# Mutations in a minibinder against a Wallemia SET domain-containing protein

The starting design was a 64-residue minibinder that laid two helices and their connecting loop against a SET domain-containing protein from Wallemia, possibly one domain of a longer chain.

Target sequence: MTIEISATHPQPTHPGLIRVVKCPGEYMSYAVADRDIEKNQVLSYLDKATLAKNAYTSVQVSPTEHIELNSDLVYINHSCEPNVAFVVGIGGGVHDYYLKSLKNISKGEALEFFYPSTEYSMSQPFKCLCNTKSCLGEIKGAESIDKDTLNQFPLNDHIKLLKSL

Starting design: NEEWAREKIEELYEEFLEGLVRYFEYAMANRRKFGKSPEEIGQAIFEFLFELYLKEVEKVLAQQ

The two are predicted to dock like this:
Amino acid sequence: MTIEISATHPQPTHPGLIRVVKCPGEYMSYAVADRDIEKNQVLSYLDKATLAKNAYTSVQVSPTEHIELNSDLVYINHSCEPNVAFVVGIGGGVHDYYLKSLKNISKGEALEFFYPSTEYSMSQPFKCLCNTKSCLGEIKGAESIDKDTLNQFPLNDHIKLLKSL
Amino acid sequence: NEEWAREKIEELYEEFLEGLVRYFEYAMANRRKFGKSPEEIGQAIFEFLFELYLKEVEKVLAQQ
């Protein structure tokens, strides 16, 4: 019997931007672009996000705080060659946080971000299967990645702070 | 309105102070992970949070 991972929020949350490809199996579903996207664009603010405990679907936004995305953005998986980034821990709070494109992205292309760009020490490390030339192998968060390697990726300010201590 | 801006800035300052305590407590509880002294850690956290605070104050003042 195939086990489907069901969303805990009404769907779709980002029609015309993100389409979710549902796949049987834990963590197998993923997000694709629902239109062509130019690089360096703000794609979405994190309008539905709430403060949360650390969990697989949560995003770390400071040394001590995480948010639940509460939207289809949770289906954006990891890549060591990302095409989007979360920009968090900025401004006056969660309402200023957003997702941005890093590259031109074609409709149907998977949306992927670099998890250590927000996650300092992950409770559930995993082996990356991205198969890119930049692949780091095991993904445990920014703590385990040397600064020279880490600085080749987009990083949020809380990661920069933590790596400087 | 000036009263709104003053109240907002006071809120931002309180958040800044709370952040200082919270981040420093986190850093001391995880001290074995970091190489800097407590004094250096405190300074880094202060500079980080104070810069965020100043950016928010500038935004509030620009709205007046």

On the binder's first helix, R22, Y23 and Y26 met the target stretch from S62 to E65, K33 paired with target E143, and F34 lay against target Y120, L162 and L165. The binder's loop hydrogen-bonded to the backbone of the target's last residues, S164 and L165. On the second helix, I41 touched target L165, F48 covered target D157 and L161, E56 reached target G91 and G92, and K59 paired with target D96.

All structures and effects were computed, and none was confirmed by experiment. Each mutant was made from, and compared with, the best design up to that point, called the template.

(1) The binder received Y23D, R32D and A44I. Y23 had hydrogen-bonded to target S62 and rested on P63 and T64, R32 had no steady contact, and A44 in the second helix had grazed target L161 and L165. Predicted binding was stronger, and this mutant became the template. D23 lay against target P63 and L161, I44 reached target S164 and L165, and binder Y26 and I45 gained target L162 and L165 respectively, although binder R22 let go of target T64. Fuller packing around the target's leucines probably helped, but no single mutation could be credited.

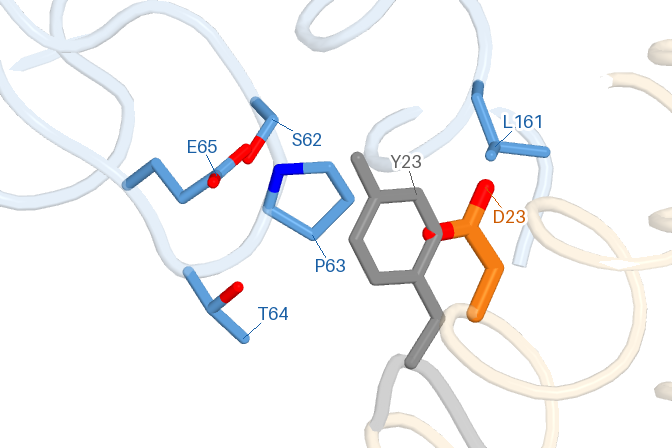
Y23D beside target S62, P63, T64, E65 and L161, with the old side chain in gray, the new one in orange and target residues in blue. Dashes in these pictures mark polar contacts in a single prediction; a bond that most other predictions lack is treated as absent in the text.

(2) G19N and R31I in the first helix were combined with Q43R in the second. None of the original residues had touched the target consistently. The mutant showed stronger predicted binding, and all three mutations were carried forward. The new side chains made no steady contact either, so the contacts did not explain the gain. Replacing a flexible glycine may have steadied the helix.

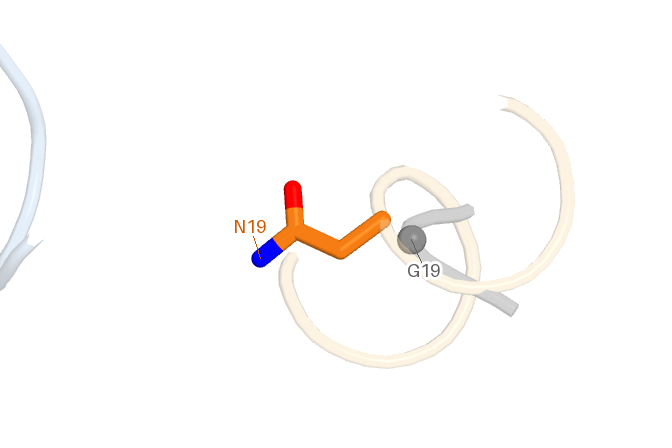
G19N, with no target residue near enough to be drawn.

(3) E15R, F34E and F48K reversed one charge and replaced two aromatic rings with charged groups. In the first helix, E15 had brushed target G91 and G92 and F34 had rested on target L165, while F48 had covered target D157, K160 and L161. Predicted binding was far weaker, and the template was kept. The binder adopted a different pose, with R15 engaging target E65 and Y97, K48 lying along target L161, S164 and L165, and E34 left without a partner. Loss of the nonpolar cover over the leucines plausibly undid the original fit.

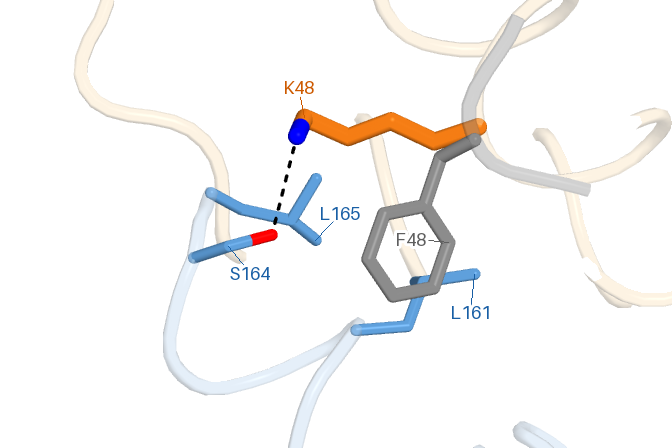
F48K with target L161, S164 and L165, the template laid onto the mutant's pose.

(4) This mutant carried R22Q, D23F and K59E. R22 had formed a salt bridge with target E65, D23 had touched target P63 and L161, and K59 no longer had a steady partner. Binding was predicted to be weaker, so none was retained. F23 spread over target S62, P63, I90 and L161, and binder L49 and L52 also reached target I90, but Q22 only skimmed target T64 and E65. The extra nonpolar contact may have failed to repay the lost charge pair.

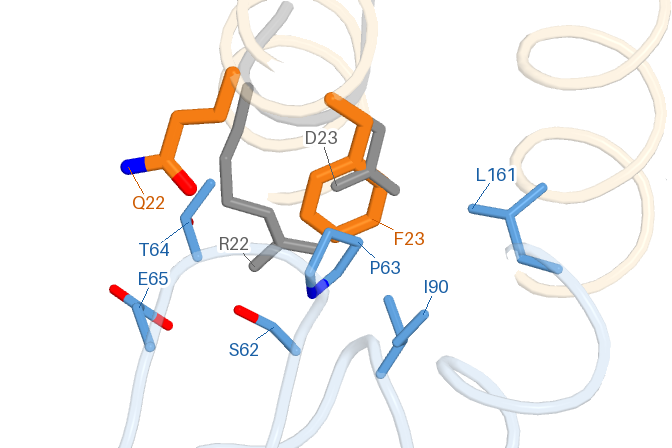
D23F and R22Q with target S62, P63, T64, E65, I90 and L161.

(5) E15D, I41A and L52A each shortened a side chain. E15 had lightly touched target G91 and G92, I41 had grazed target L165, and L52 in the second helix had leaned on target D157. Predicted binding became much weaker, and the template stood. The binder sat differently, with none of the three new residues in steady contact. The shorter side chains presumably lacked the reach to support the earlier arrangement.

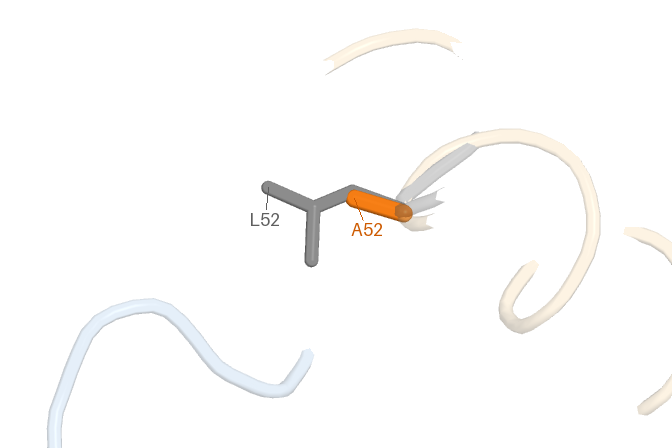
L52A, with the template laid onto the mutant's pose and no target residue close enough to draw.

(6) D23P, F34I and I41L were introduced together. D23 had sat against target P63 and L161, while F34 and, marginally, I41 had met target L165. The result was weaker predicted binding, and the mutant was set aside. All three positions kept their partners, and binder N19 and L49 gained target I90 while Y26 gained target L165, so the contacts offered no explanation. Proline lacks the backbone amide hydrogen that a helix uses and may have strained the first helix.

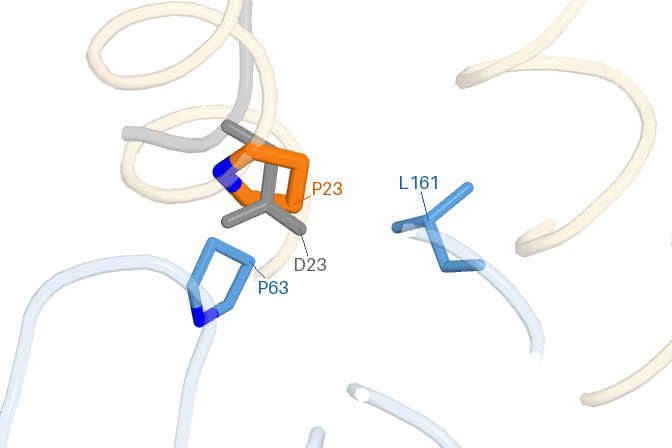
D23P next to target P63 and L161.

(7) D23Y and R43Q restored two starting residues and were accompanied by L52Q. D23 had contacted target P63 and L161, R43 had no regular partner, and L52 had rested on target D157. Predicted binding was essentially unchanged, and the template stayed. Y23 kept both partners and added target S62, whereas Q52 only brushed target G89 and D157. Binder R22 regained its hydrogen bond to target T64 and the loop's hydrogen bonds shifted, but binder I44 and I45 lost packing on target S164 and L165 respectively. Gains and losses may have cancelled.

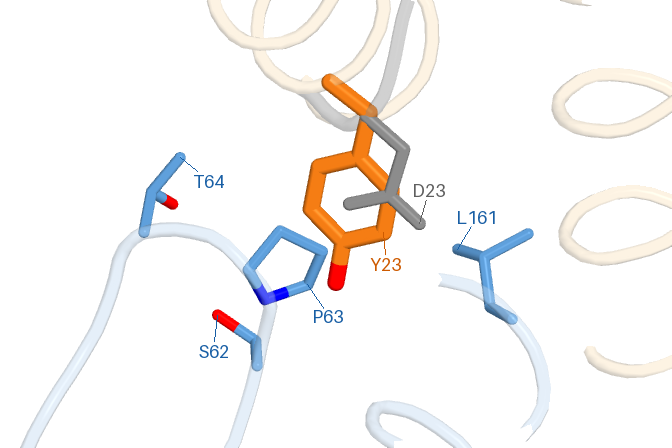
D23Y among target S62, P63, T64 and L161.

(8) E15I was made alone, at a position where glutamate had only skimmed target G91 and G92. It gave stronger predicted binding and was incorporated into the template. I15 touched the same glycines just as lightly, so no new contact accounted for the effect. A nonpolar side chain may have been cheaper to shield from water than a carboxylate beside this target loop.

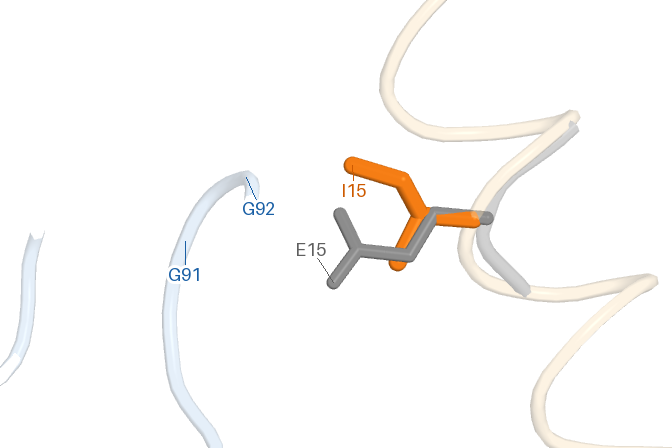
E15I beside target G91 and G92.

(9) K36R in the loop was joined by I41K and F48L. K36 had lain against target L165 and hydrogen-bonded to its backbone, I41 had grazed the same residue, and F48 had spanned target D157, K160 and L161. Predicted binding was far weaker, and the mutations were dropped. The binder could not be placed reliably, leaving its new contacts unknown. Altered loop geometry, a charge near target L165 and a smaller side chain at binder position 48 were all possible causes.

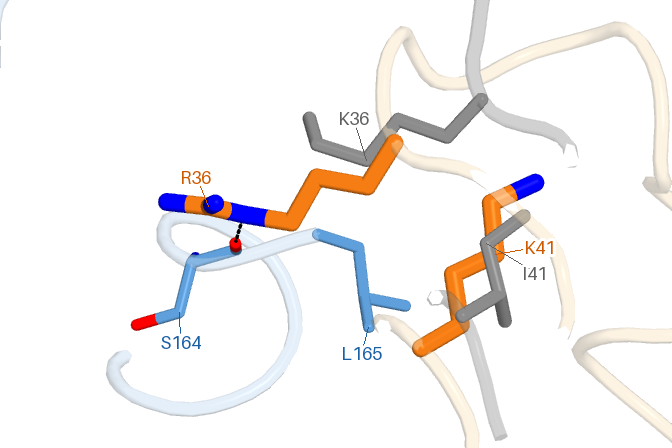
K36R and I41K with target S164 and L165.

(10) D23F was paired this time with E51K and L52Q. D23 had met target P63 and L161, E51 in the second helix had no steady contact, and L52 had touched target D157. The combination made predicted binding much weaker and was not kept. F23 again covered target S62, P63, I90 and L161, while Q52 only just reached target I90 and D157. Because L52Q had been tolerated in mutant 7, it seemed an insufficient explanation alone, and the phenylalanine or the charge reversal may have contributed.

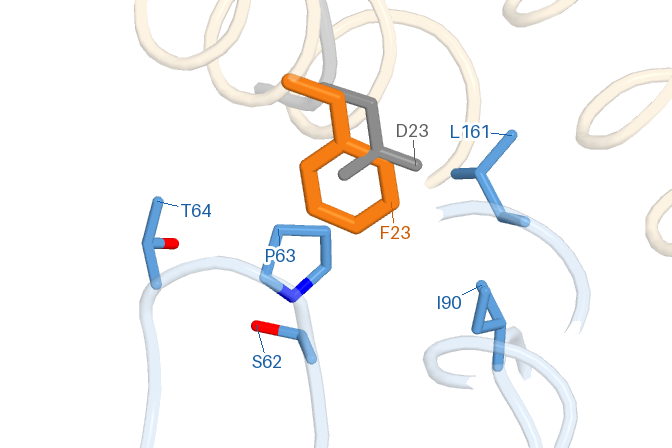
D23F among target S62, P63, I90 and L161.

(11) The single mutation Y26E replaced a tyrosine that had bridged target P63, T64 and L162. Far weaker predicted binding followed, and the template retained Y26. E26 touched only target T64. The ring had probably supplied a broad surface joining the target's loop to its terminal helix, which a narrower, charged side chain could not reproduce.

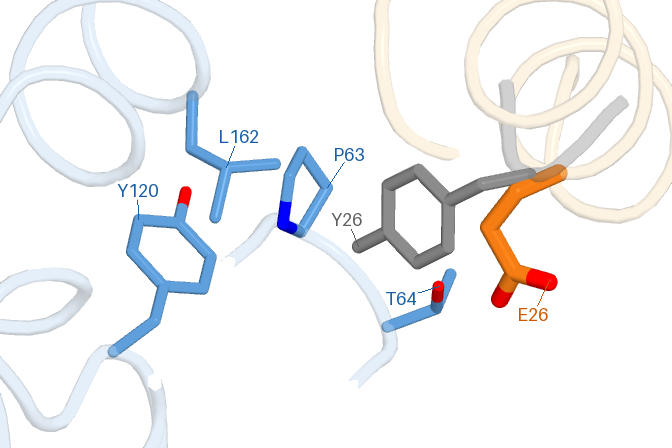
Y26E with target P63, T64, Y120 and L162.

(12) The binder mutations were F34P, F48E and A62E. F34 had lain on target L165, F48 had covered target D157, K160 and L161, and binder A62, late in the second helix, had no steady partner. Binding was predicted to be much weaker, leaving the template unchanged. No dependable pose emerged. Proline may have distorted the end of the first helix, and glutamate would have brought a negative charge close to target D157.

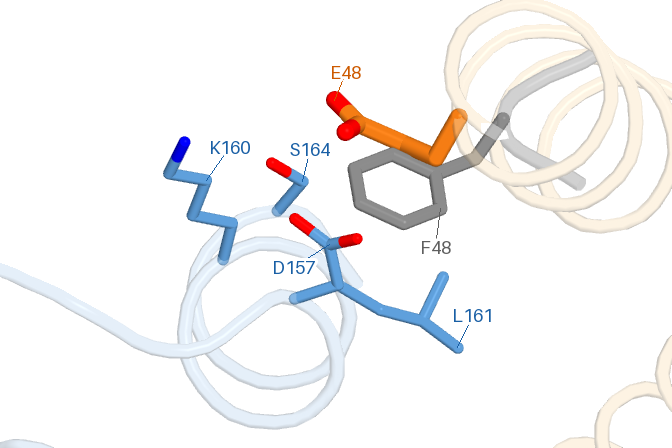
F48E with target D157, K160, L161 and S164.

(13) I15M, Y26L and L52G affected both helices. I15 had brushed target G91 and G92, Y26 had rested on target P63, T64 and L162, and L52 had met target D157. Predicted binding was far weaker than for the template, which was kept. The pose was too uncertain to assign contacts. Removal of the tyrosine ring, consistent with mutant 11, and a helix-loosening glycine were both plausible causes.

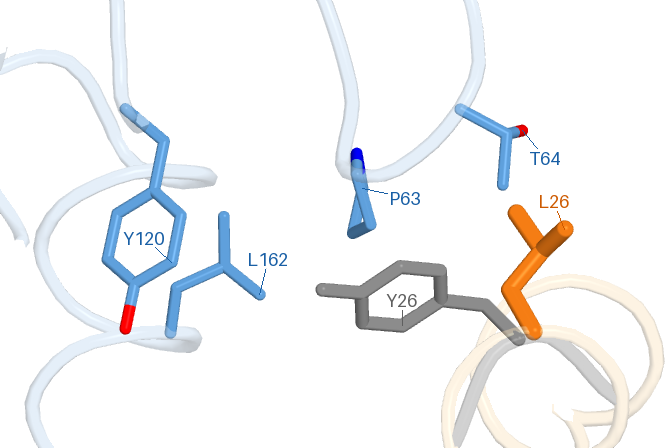
Y26L laid onto the template's pose, with target P63, T64, Y120 and L162.

(14) This mutant combined R22H, I44V and L52M. R22 had lain against target E65 in a salt bridge, I44 had touched target L165, and L52 had contacted target D157. It had much weaker predicted binding and was discarded. V44 met target S164 and L165 and M52 kept target D157, but H22 made no steady contact and binder D23 lost target L161. The missing salt bridge was a likely contributor, since histidine is shorter than arginine and mostly uncharged, although its effect was not isolated.

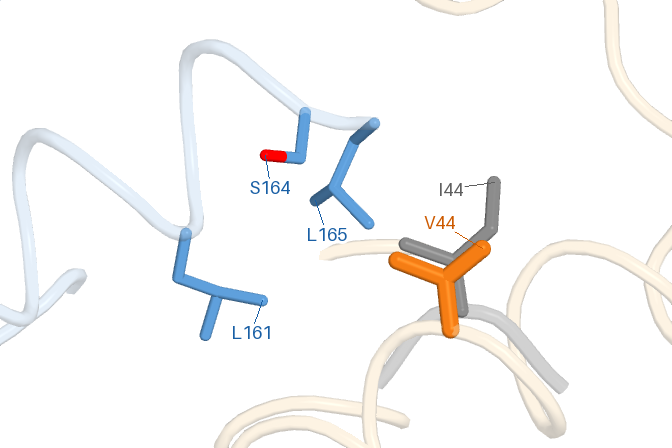
I44V near target L161, S164 and L165.

(15) D23N alone exchanged a carboxylate for an amide of similar size, where aspartate had touched target P63 and L161. Predicted binding was far weaker, so D23 remained. N23 kept target P63 but lost L161, while binder I15 settled on target G91 and binder N19 and L49 on target I90. This suggested a subtle shift away from the target's terminal helix, though the contacts did not explain the size of the effect. A strict need for negative charge seemed unlikely, given the tyrosine in mutant 7.

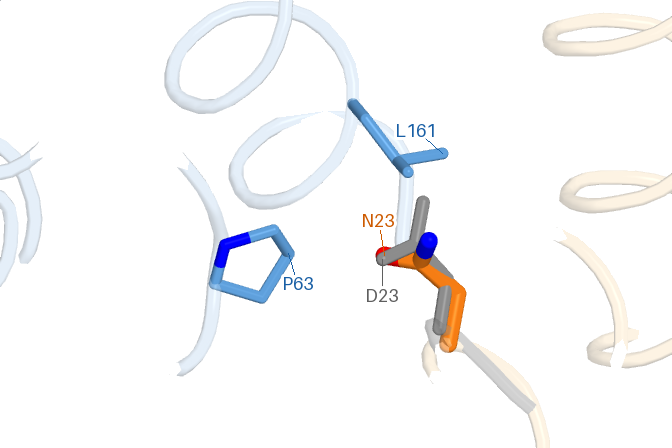
D23N next to target P63 and L161.

(16) I15V, D23N and Y26N all fell in the first helix. I15 had skimmed target G91 and G92, D23 had met target P63 and L161, and Y26 had spanned target P63, T64 and L162. The outcome was much weaker predicted binding, and none was adopted. The binder had no reliable placement. D23N had already been costly alone, and losing the ring at position 26 probably added to the damage.

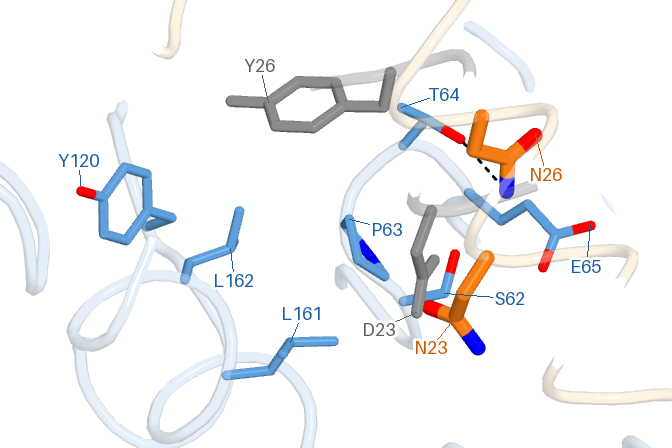
Y26N and D23N with target S62 to E65, Y120, L161 and L162.

(17) F34Y and F48Y added hydroxyl groups to two rings, while K36A truncated the loop lysine. F34 and K36 had both held target L165, and F48 had lain across target D157, K160 and L161. Predicted binding proved far weaker, and the template was again retained. Contacts could not be read from the uncertain pose. The lysine's hydrogen bond may have been missed, or the hydroxyls may have suited the leucine surfaces poorly.

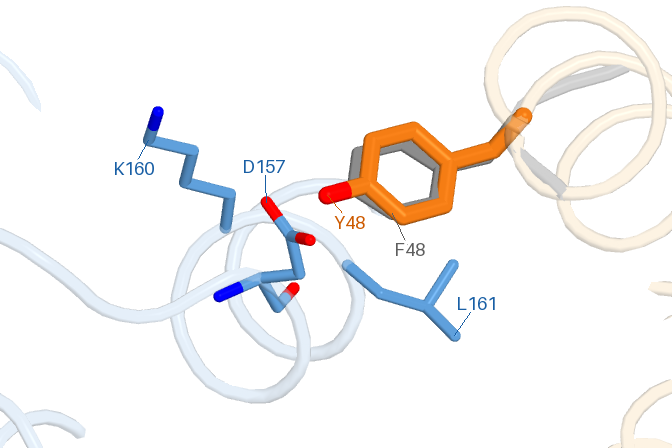
F48Y laid onto the template's pose, with target D157, K160 and L161.

(18) K36V changed only the loop lysine, which had rested against target L165 and hydrogen-bonded to its backbone. The mutation left predicted binding far weaker and was not kept. V36 had no steady contact, and the binder took a different pose. A short, branched side chain probably could not replace the lysine's reach to the end of the target chain, and it may also have reshaped the loop.

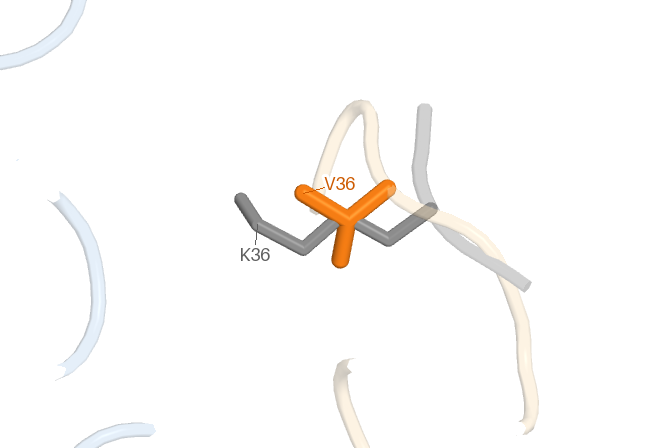
K36V, with the template laid onto the mutant's pose and no target residue within drawing distance.

The best design overall was mutant 8, which carried E15I, G19N, Y23D, R31I, R32D, Q43R and A44I. Its predicted binding was far stronger than that of the starting design, and its interface was modelled with confidence.

Final design: NEEWAREKIEELYEIFLENLVRDFEYAMANIDKFGKSPEEIGRIIFEFLFELYLKEVEKVLAQQ

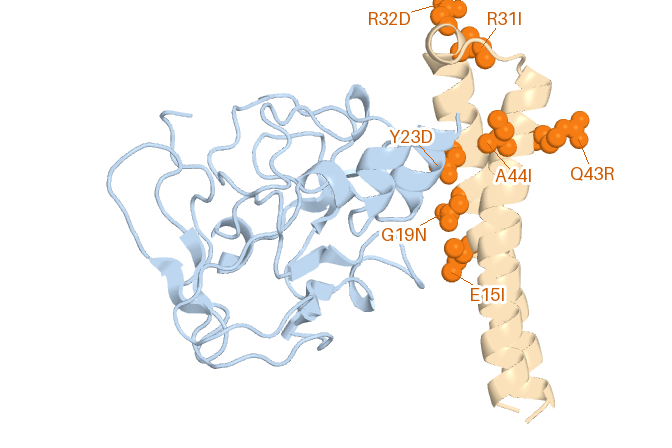
The whole final complex, with the target in pale blue, the binder in pale orange and side chains that differ from the start as orange spheres.

The predictions favored a binder that joined the target's P63 to E65 stretch with its leucine-rich end, from D157 to L165. Single mutations gave the clearest evidence. They favored tyrosine over glutamate at binder position 26, across target P63, T64 and L162; lysine over valine at 36, reaching target L165; and aspartate over asparagine at 23, beside target P63 and L161. At position 15, on the rim near target G91 and G92, nonpolar isoleucine was preferred to glutamate.

Evidence for the rest was less direct. The favored interface had a long, positive arginine at binder position 22 for target E65, nonpolar F34, I44 and I45 around target L165, and F48 and L52 along the target helix bearing D157. The predictions argued against charging the aromatic positions, shortening the residues that reached the target, or placing proline or glycine in the helices, although most of these changes were seen only in combination. Extra contact with target I90 never accompanied stronger predicted binding, so keeping the hold on both target segments appeared to matter more than enlarging the interface.